The target is a COG4315 family predicted lipoprotein from Actinomycetes, possibly a single domain of it.

Target sequence: MATSKLGKVIVDAKGMTVYYFTPDTAGSGKSACSGKCLTAWPAVVPSATVPTATGVSAKLGAITRDDGTKQATVDGRPVYTFAFDKAPGDVTGQGDKGVWWVISPDGAQIGG

Starting nanobody, numbered sequentially along the chain: QVQLVESGGGLVQAGGSLRLSCAASGSISSIYDTGWYRQAPGKQRELVAVIDSKGRTKYADSVEGRSTISSDNAKNTVYLQLSSLKPEDTAVYYCNALLFDLERRGFTGDYWGQGTQVTVSS

All structures and effects on binding reported here were computed, and none was measured.

## Step 1: Phe107 to Leu

Replacing the binder's Phe107 with Leu, in CDR3, weakened the modelled interaction. The phenyl ring had rested against the target's Cys37, and the Leu variant could not be placed reliably on the target. Leucine is also hydrophobic, so the site may need the size or flat shape of a ring. The starting design remained the current lead.

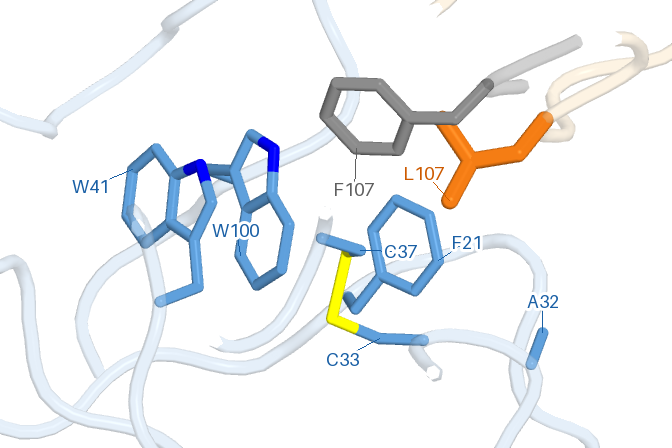
Phe107 to Leu near the target's Phe21, Cys37, Trp41 and Trp100, with the old side chain in gray, the new one in orange and target residues in blue. Here and below, any dashes link polar atoms that lie close in one sampled model; the discussion ignores those that don't recur across predictions.

## Step 2: Asp33 to Tyr

With Asp33 to Tyr in CDR1, the nanobody was expected to be a stronger binder. Aspartate had only grazed the target's Ala40. Tyrosine lay against the target's helical Thr39 and Ala40, and formed hydrogen bonds to Thr39 and the backbone of Lys36. The gain could have come from those contacts, from removing a charge that had no partner, or from both. This design became the current lead.

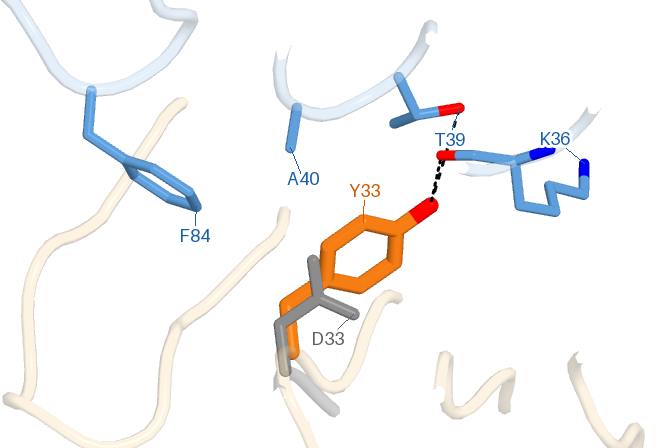
Asp33 to Tyr, with the target's Lys36, Thr39, Ala40 and Phe84.

## Step 3: Tyr32 to Trp

Changing the neighbouring Tyr32 to Trp made the modelled interaction far weaker. Tyrosine had hydrogen-bonded to the target's Trp41 and Asp96 while lying against Asp96 and Lys97. No dependable bound arrangement emerged for tryptophan, which is bulkier and lacks the hydroxyl, and so probably could not reproduce that fit. Tyr32 stayed.

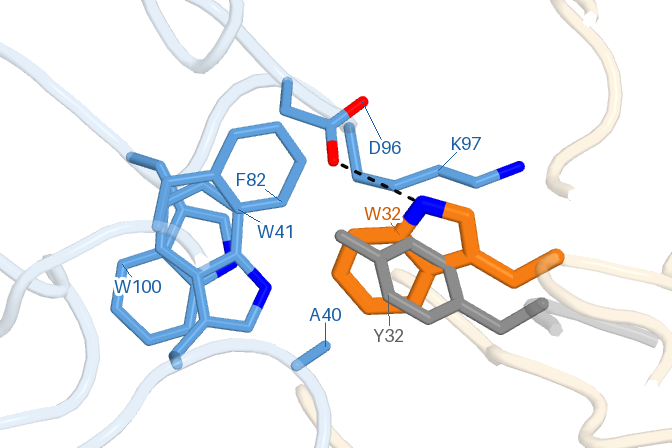
Tyr32 to Trp beside the target's Trp41, Asp96 and Lys97.

## Step 4: Tyr33 to Arg

The design carrying Tyr33 to Arg ranked far lower than the current lead. It gave up the tyrosine that had engaged the target's Lys36, Thr39 and Ala40, and its position on the target was uncertain. A long, positively charged side chain may be poorly suited to a spot so near the target's Lys36. The replacement was dropped.

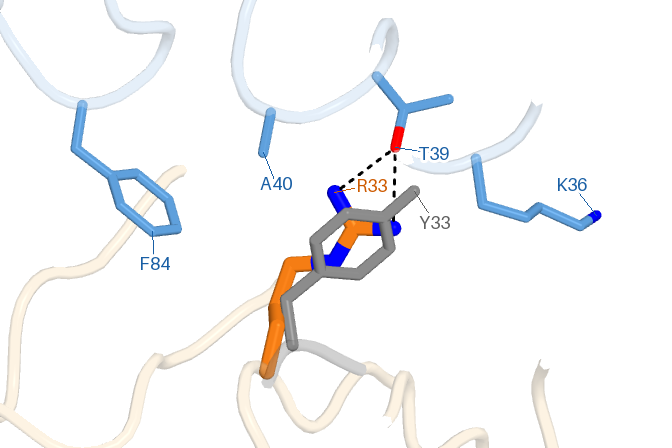
Tyr33 to Arg, shown with the target's Lys36, Thr39 and Ala40.

## Step 5: Arg105 to Lys

Arg105 to Lys, in CDR3, left the modelled interaction essentially unchanged. Both side chains leaned on the target's Val99. Each has a long, flexible hydrocarbon stem ending in a positive charge, which probably let one stand in for the other. The current lead kept Arg105.

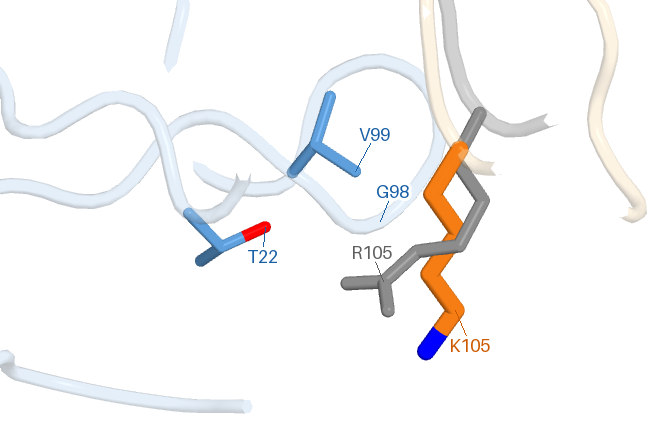
Arg105 to Lys near the target's Thr22, Gly98 and Val99.

## Step 6: Arg56 to Thr

A weaker binder was predicted when Arg56, in CDR2, was changed to Thr. Arginine had lain against the target's Phe82 and Phe84, hydrogen-bonded to the backbone of Thr92 and formed a salt bridge with Asp96. The Thr variant had no trustworthy placement. A short, neutral side chain would be unlikely to span both the aromatic patch and the acid, and Arg56 was retained.

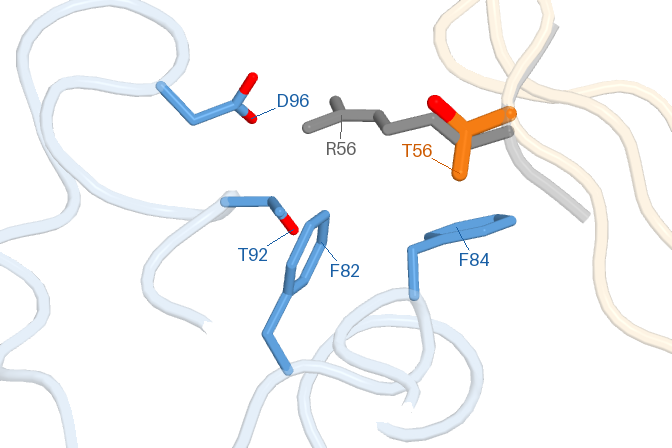
Arg56 to Thr among the target's Phe82, Phe84, Thr92 and Asp96.

## Step 7: Tyr33 to Asn

Tyr33 to Asn ranked about level with the current lead. The hydrogen bonds to the target's Lys36 and Thr39 disappeared, and asparagine only brushed Ala40 and Phe84. Elsewhere, the binder's Phe107 gained contact with the target's Trp41, which may have compensated. Since neutral Asn matched Tyr while the similarly sized Asp had not, the gain in step 2 may have owed much to removing the charge. Tyr33 was kept.

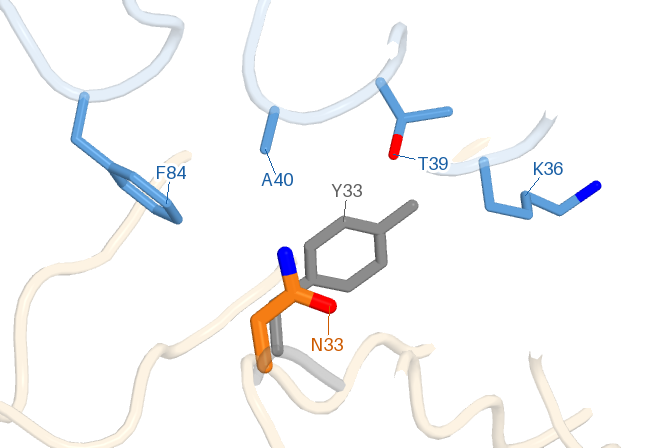
Tyr33 to Asn alongside the target's Lys36, Thr39, Ala40 and Phe84.

## Step 8: Thr57 to Ser

Replacing Thr57 with Ser in CDR2 made no appreciable difference to predicted binding. Threonine had made only glancing contact with the target's Phe84 and Lys86, while serine hydrogen-bonded to Lys86 through its own backbone. Such a bond does not require a particular side chain, and threonine's extra methyl group seemed to matter little. The current lead was unchanged.

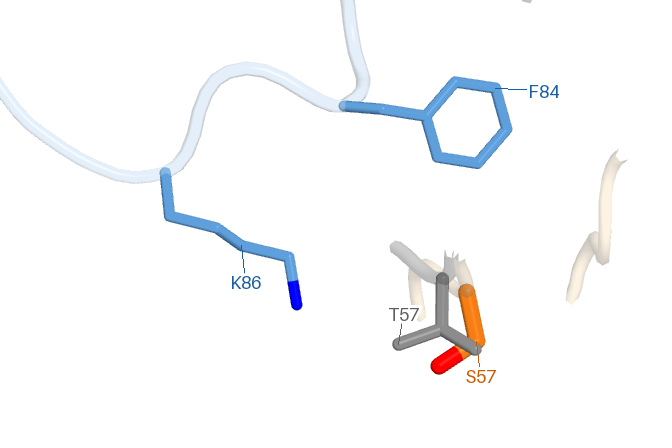
Thr57 to Ser next to the target's Phe84 and Lys86.

## Step 9: Ile51 to Asp

The modelled interaction became weaker with Ile51 to Asp, also in CDR2. Isoleucine had no consistent contact with the target, and the variant could not be positioned with confidence, so contacts did not explain the loss. This residue usually points into a nanobody's core, where a charge could unsettle the loop. Ile51 stayed.

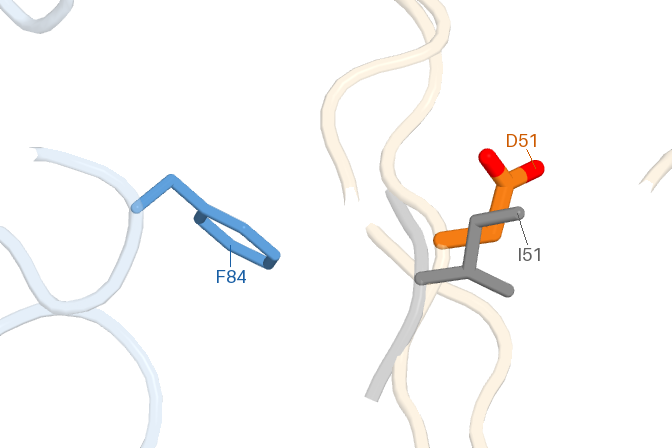
Ile51 to Asp, with the target's Phe84.

## Step 10: Arg105 to His

With Arg105 changed to His, the design ranked lower. Histidine still touched the target's Val99, as arginine had, so the contacts offered no clear cause. It is shorter than Arg or Lys and mostly uncharged at neutral pH, suggesting that reach, positive charge or both mattered here. The replacement was not carried forward.

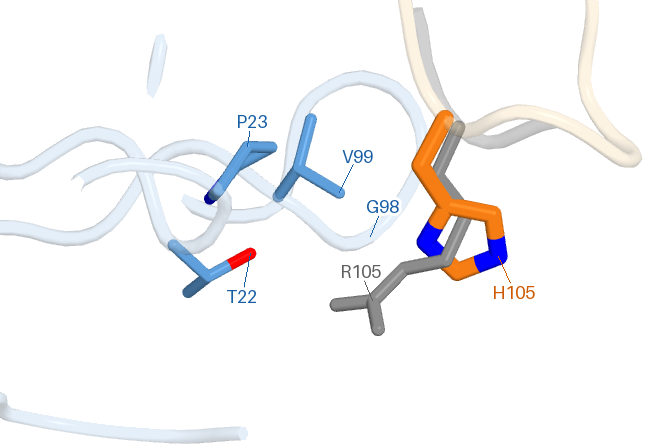
Arg105 to His near the target's Thr22, Pro23, Gly98 and Val99.

## Step 11: Tyr33 to Thr

Predicted binding held roughly steady after Tyr33 to Thr. Threonine gave up the contacts with the target's Lys36, Thr39 and Ala40 and sat against Phe84, while the binder's Phe107 picked up the target's Trp100. Neutral polar residues of quite different sizes had now performed alike at position 33, and both charged ones had done worse. The current lead kept its tyrosine.

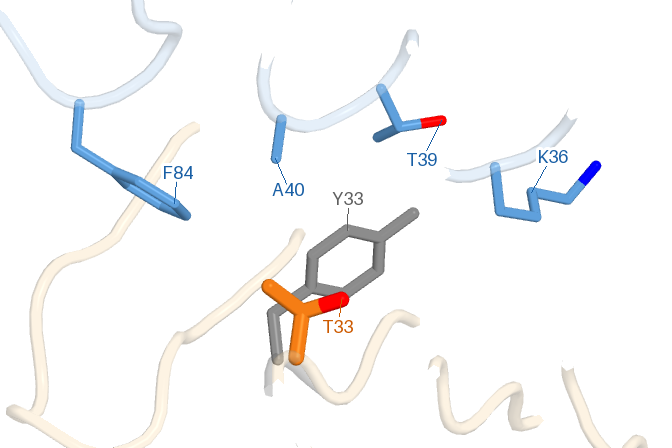
Tyr33 to Thr, drawn with the target's Lys36, Thr39, Ala40 and Phe84.

## Step 12: Lys58 to Phe

Lys58 to Phe, in CDR2, strengthened the modelled interaction. In the current lead, lysine had rested on the target's Phe84. The phenyl ring kept that contact and also covered Thr39 and Ala83, and the binder's framework Tyr37 gained a hydrogen bond to the target's Lys36. A ring probably suited this largely nonpolar patch better than a charged chain did. The design with Tyr33 and Phe58 became the current lead.

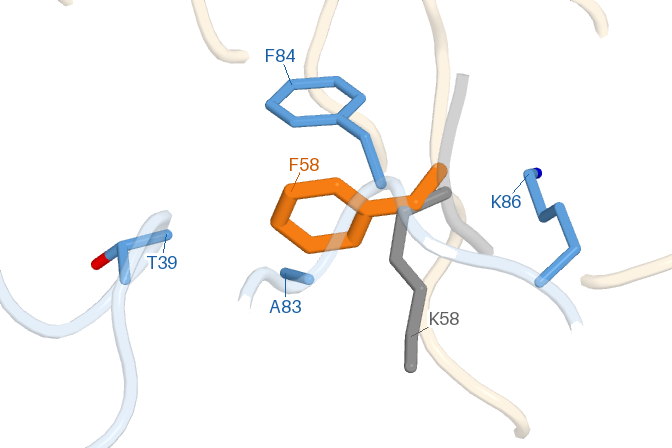
Lys58 to Phe beside the target's Thr39, Ala83, Phe84 and Lys86.

## Step 13: Tyr32 to Glu

The Tyr32 to Glu variant was expected to be a far weaker binder. Glutamate formed a salt bridge with the target's Lys97, but lost the hydrogen bonds to Trp41 and Asp96 and brought its negative charge close to that of Asp96.

Other contacts shifted too. The binder's Tyr33 traded its backbone bond to the target's Lys36 and its packing against Thr39 for contacts with Trp41 and Phe84. The binder's Leu47 met the target's Thr39, and its Tyr37 lost the bond to Lys36. The salt bridge apparently could not make up for the repulsion and the missing tyrosine, and Tyr32 was retained.

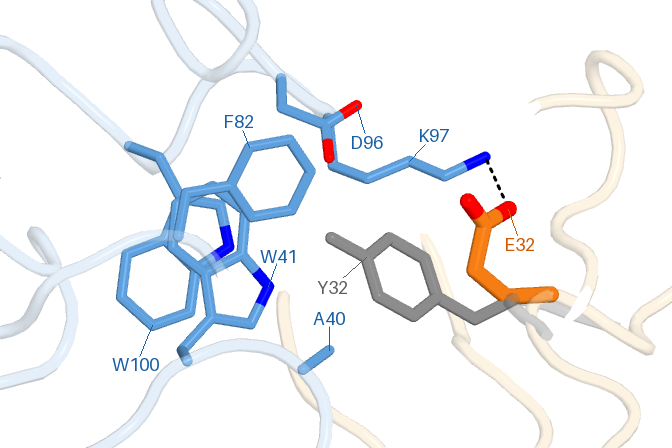
Tyr32 to Glu among the target's Trp41, Phe82, Asp96 and Lys97.

## Step 14: Phe58 to Trp

Changing Phe58 to Trp gave a design that ranked lower. Tryptophan still lay against the target's Ala83 and Phe84 but no longer met Thr39, and the binder's Tyr37 lost its hydrogen bond to the target's Lys36. The larger ring system may have fitted less well between the target's helix and loop. Phe58 remained.

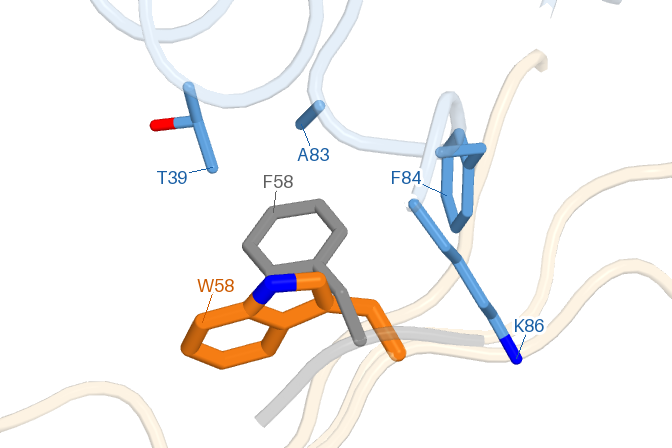
Phe58 to Trp, with the target's Thr39, Ala83 and Phe84.

## Step 15: Phe100 to Ala

The modelled interaction was much weaker after the binder's Phe100, in CDR3, was replaced with Ala. The ring had rested against the target's Lys97 and Val99, and without it no reliable complex was obtained. A methyl group presumably could not cover the valine and the lysine's hydrocarbon stem, though the ring may also have supported the shape of CDR3. The replacement was discarded.

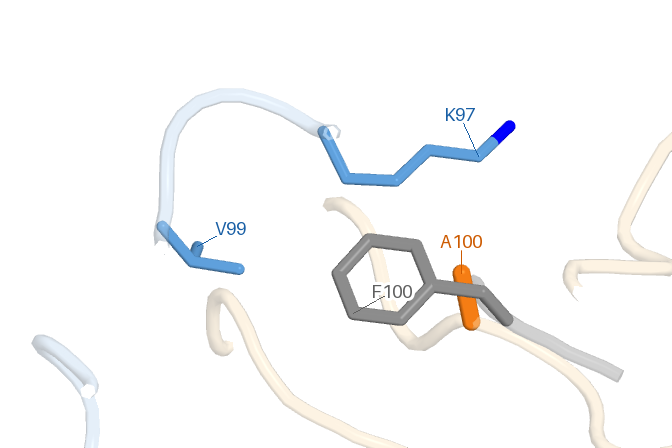
The binder's Phe100 to Ala near the target's Lys97 and Val99.

## Step 16: Leu98 to Phe

A stronger binder was predicted with Leu98 to Phe in CDR3. Leucine had touched the target's Lys36, and phenylalanine extended that contact to Cys37. The binder's Asn96 also came against Lys36 and its Asp110 formed a salt bridge with it, while the hydrogen bond from the binder's Tyr37 was lost. Broader coverage of the helix and the new charge pair plausibly outweighed that loss. Phe98 joined Tyr33 and Phe58 in the current lead.

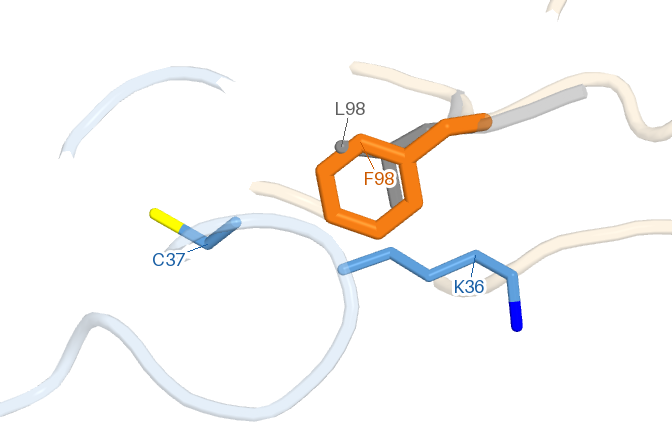
Leu98 to Phe against the target's Lys36 and Cys37.

## Step 17: Phe107 to Trp

Phe107 to Trp ranked far lower than the current lead. Both rings contacted the target's Phe21, Cys37 and Trp100, so the contacts alone did not account for the drop. With the smaller Leu also unfavorable in step 1, the site may be closely matched to a phenyl ring. Phe107 was kept.

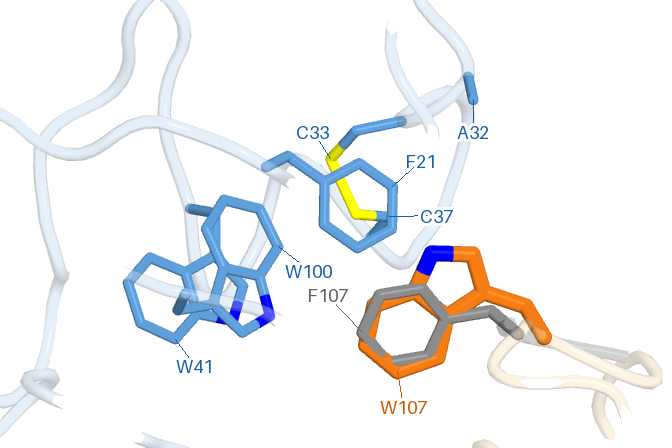
Phe107 to Trp among the target's Phe21, Cys37, Trp41 and Trp100.

## Step 18: Tyr32 to Leu

Replacing Tyr32 with Leu greatly weakened the modelled interaction. Leucine has no side-chain group that could hydrogen-bond to the target's Trp41 and Asp96, and the variant's placement was unresolved. Together with the Trp and Glu results, this suggested that the position needed tyrosine's particular combination of ring and hydroxyl. The current lead stood.

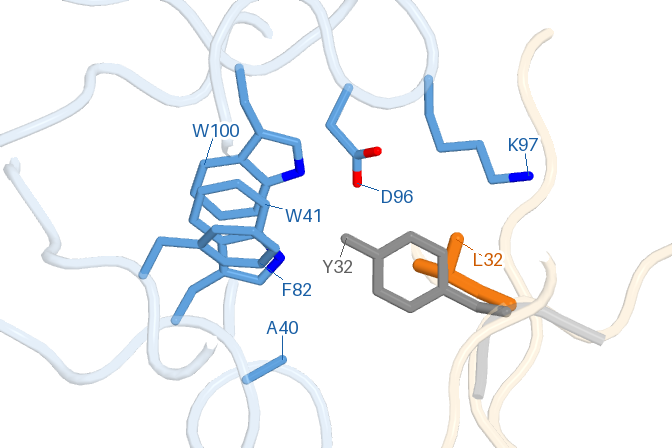
Tyr32 to Leu, shown with the target's Trp41, Asp96 and Lys97.

## The resulting design

The best design came from step 16 and carried Asp33 to Tyr, Lys58 to Phe and Leu98 to Phe. It ranked far higher than the starting nanobody, and its predicted interface was of moderate confidence.

Final sequence: QVQLVESGGGLVQAGGSLRLSCAASGSISSIYYTGWYRQAPGKQRELVAVIDSKGRTFYADSVEGRSTISSDNAKNTVYLQLSSLKPEDTAVYYCNAFLFDLERRGFTGDYWGQGTQVTVSS

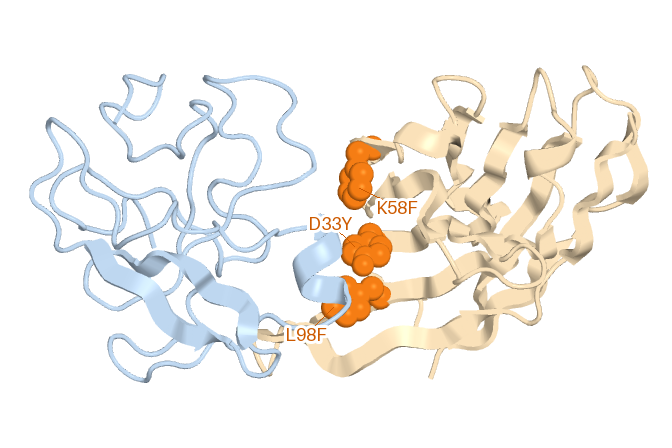
The whole final complex, with the target in pale blue, the binder in pale orange and the side chains that differ from the start as orange spheres.

## What the predictions favored

On the target's loops, the predictions favored a binder with Tyr32 bonding to Trp41 and Asp96, and Arg56 reaching across Phe82 and Phe84 to Asp96. The binder's Lys54 also paired with that acid, although it was never varied. In CDR3, they favored Phe100 against the target's Lys97 and Val99, and a long, positive side chain, Arg or Lys, at position 105.

Around the target's helical residues, they favored phenylalanine at binder position 58 over Thr39, Ala83 and Phe84, at position 98 over Lys36 and Cys37, and at position 107 against Phe21, Cys37 and Trp100. Binder position 33 accepted neutral Tyr, Asn or Thr, and position 57 took Thr or Ser.

The changes to avoid, by these predictions, were a charge at binder position 33, an acid at 32 or 51, and smaller side chains at 32, 56, 100, 105 or 107. Extra bulk had limits as well: tryptophan ranked below the smaller aromatic ring at positions 32, 58 and 107.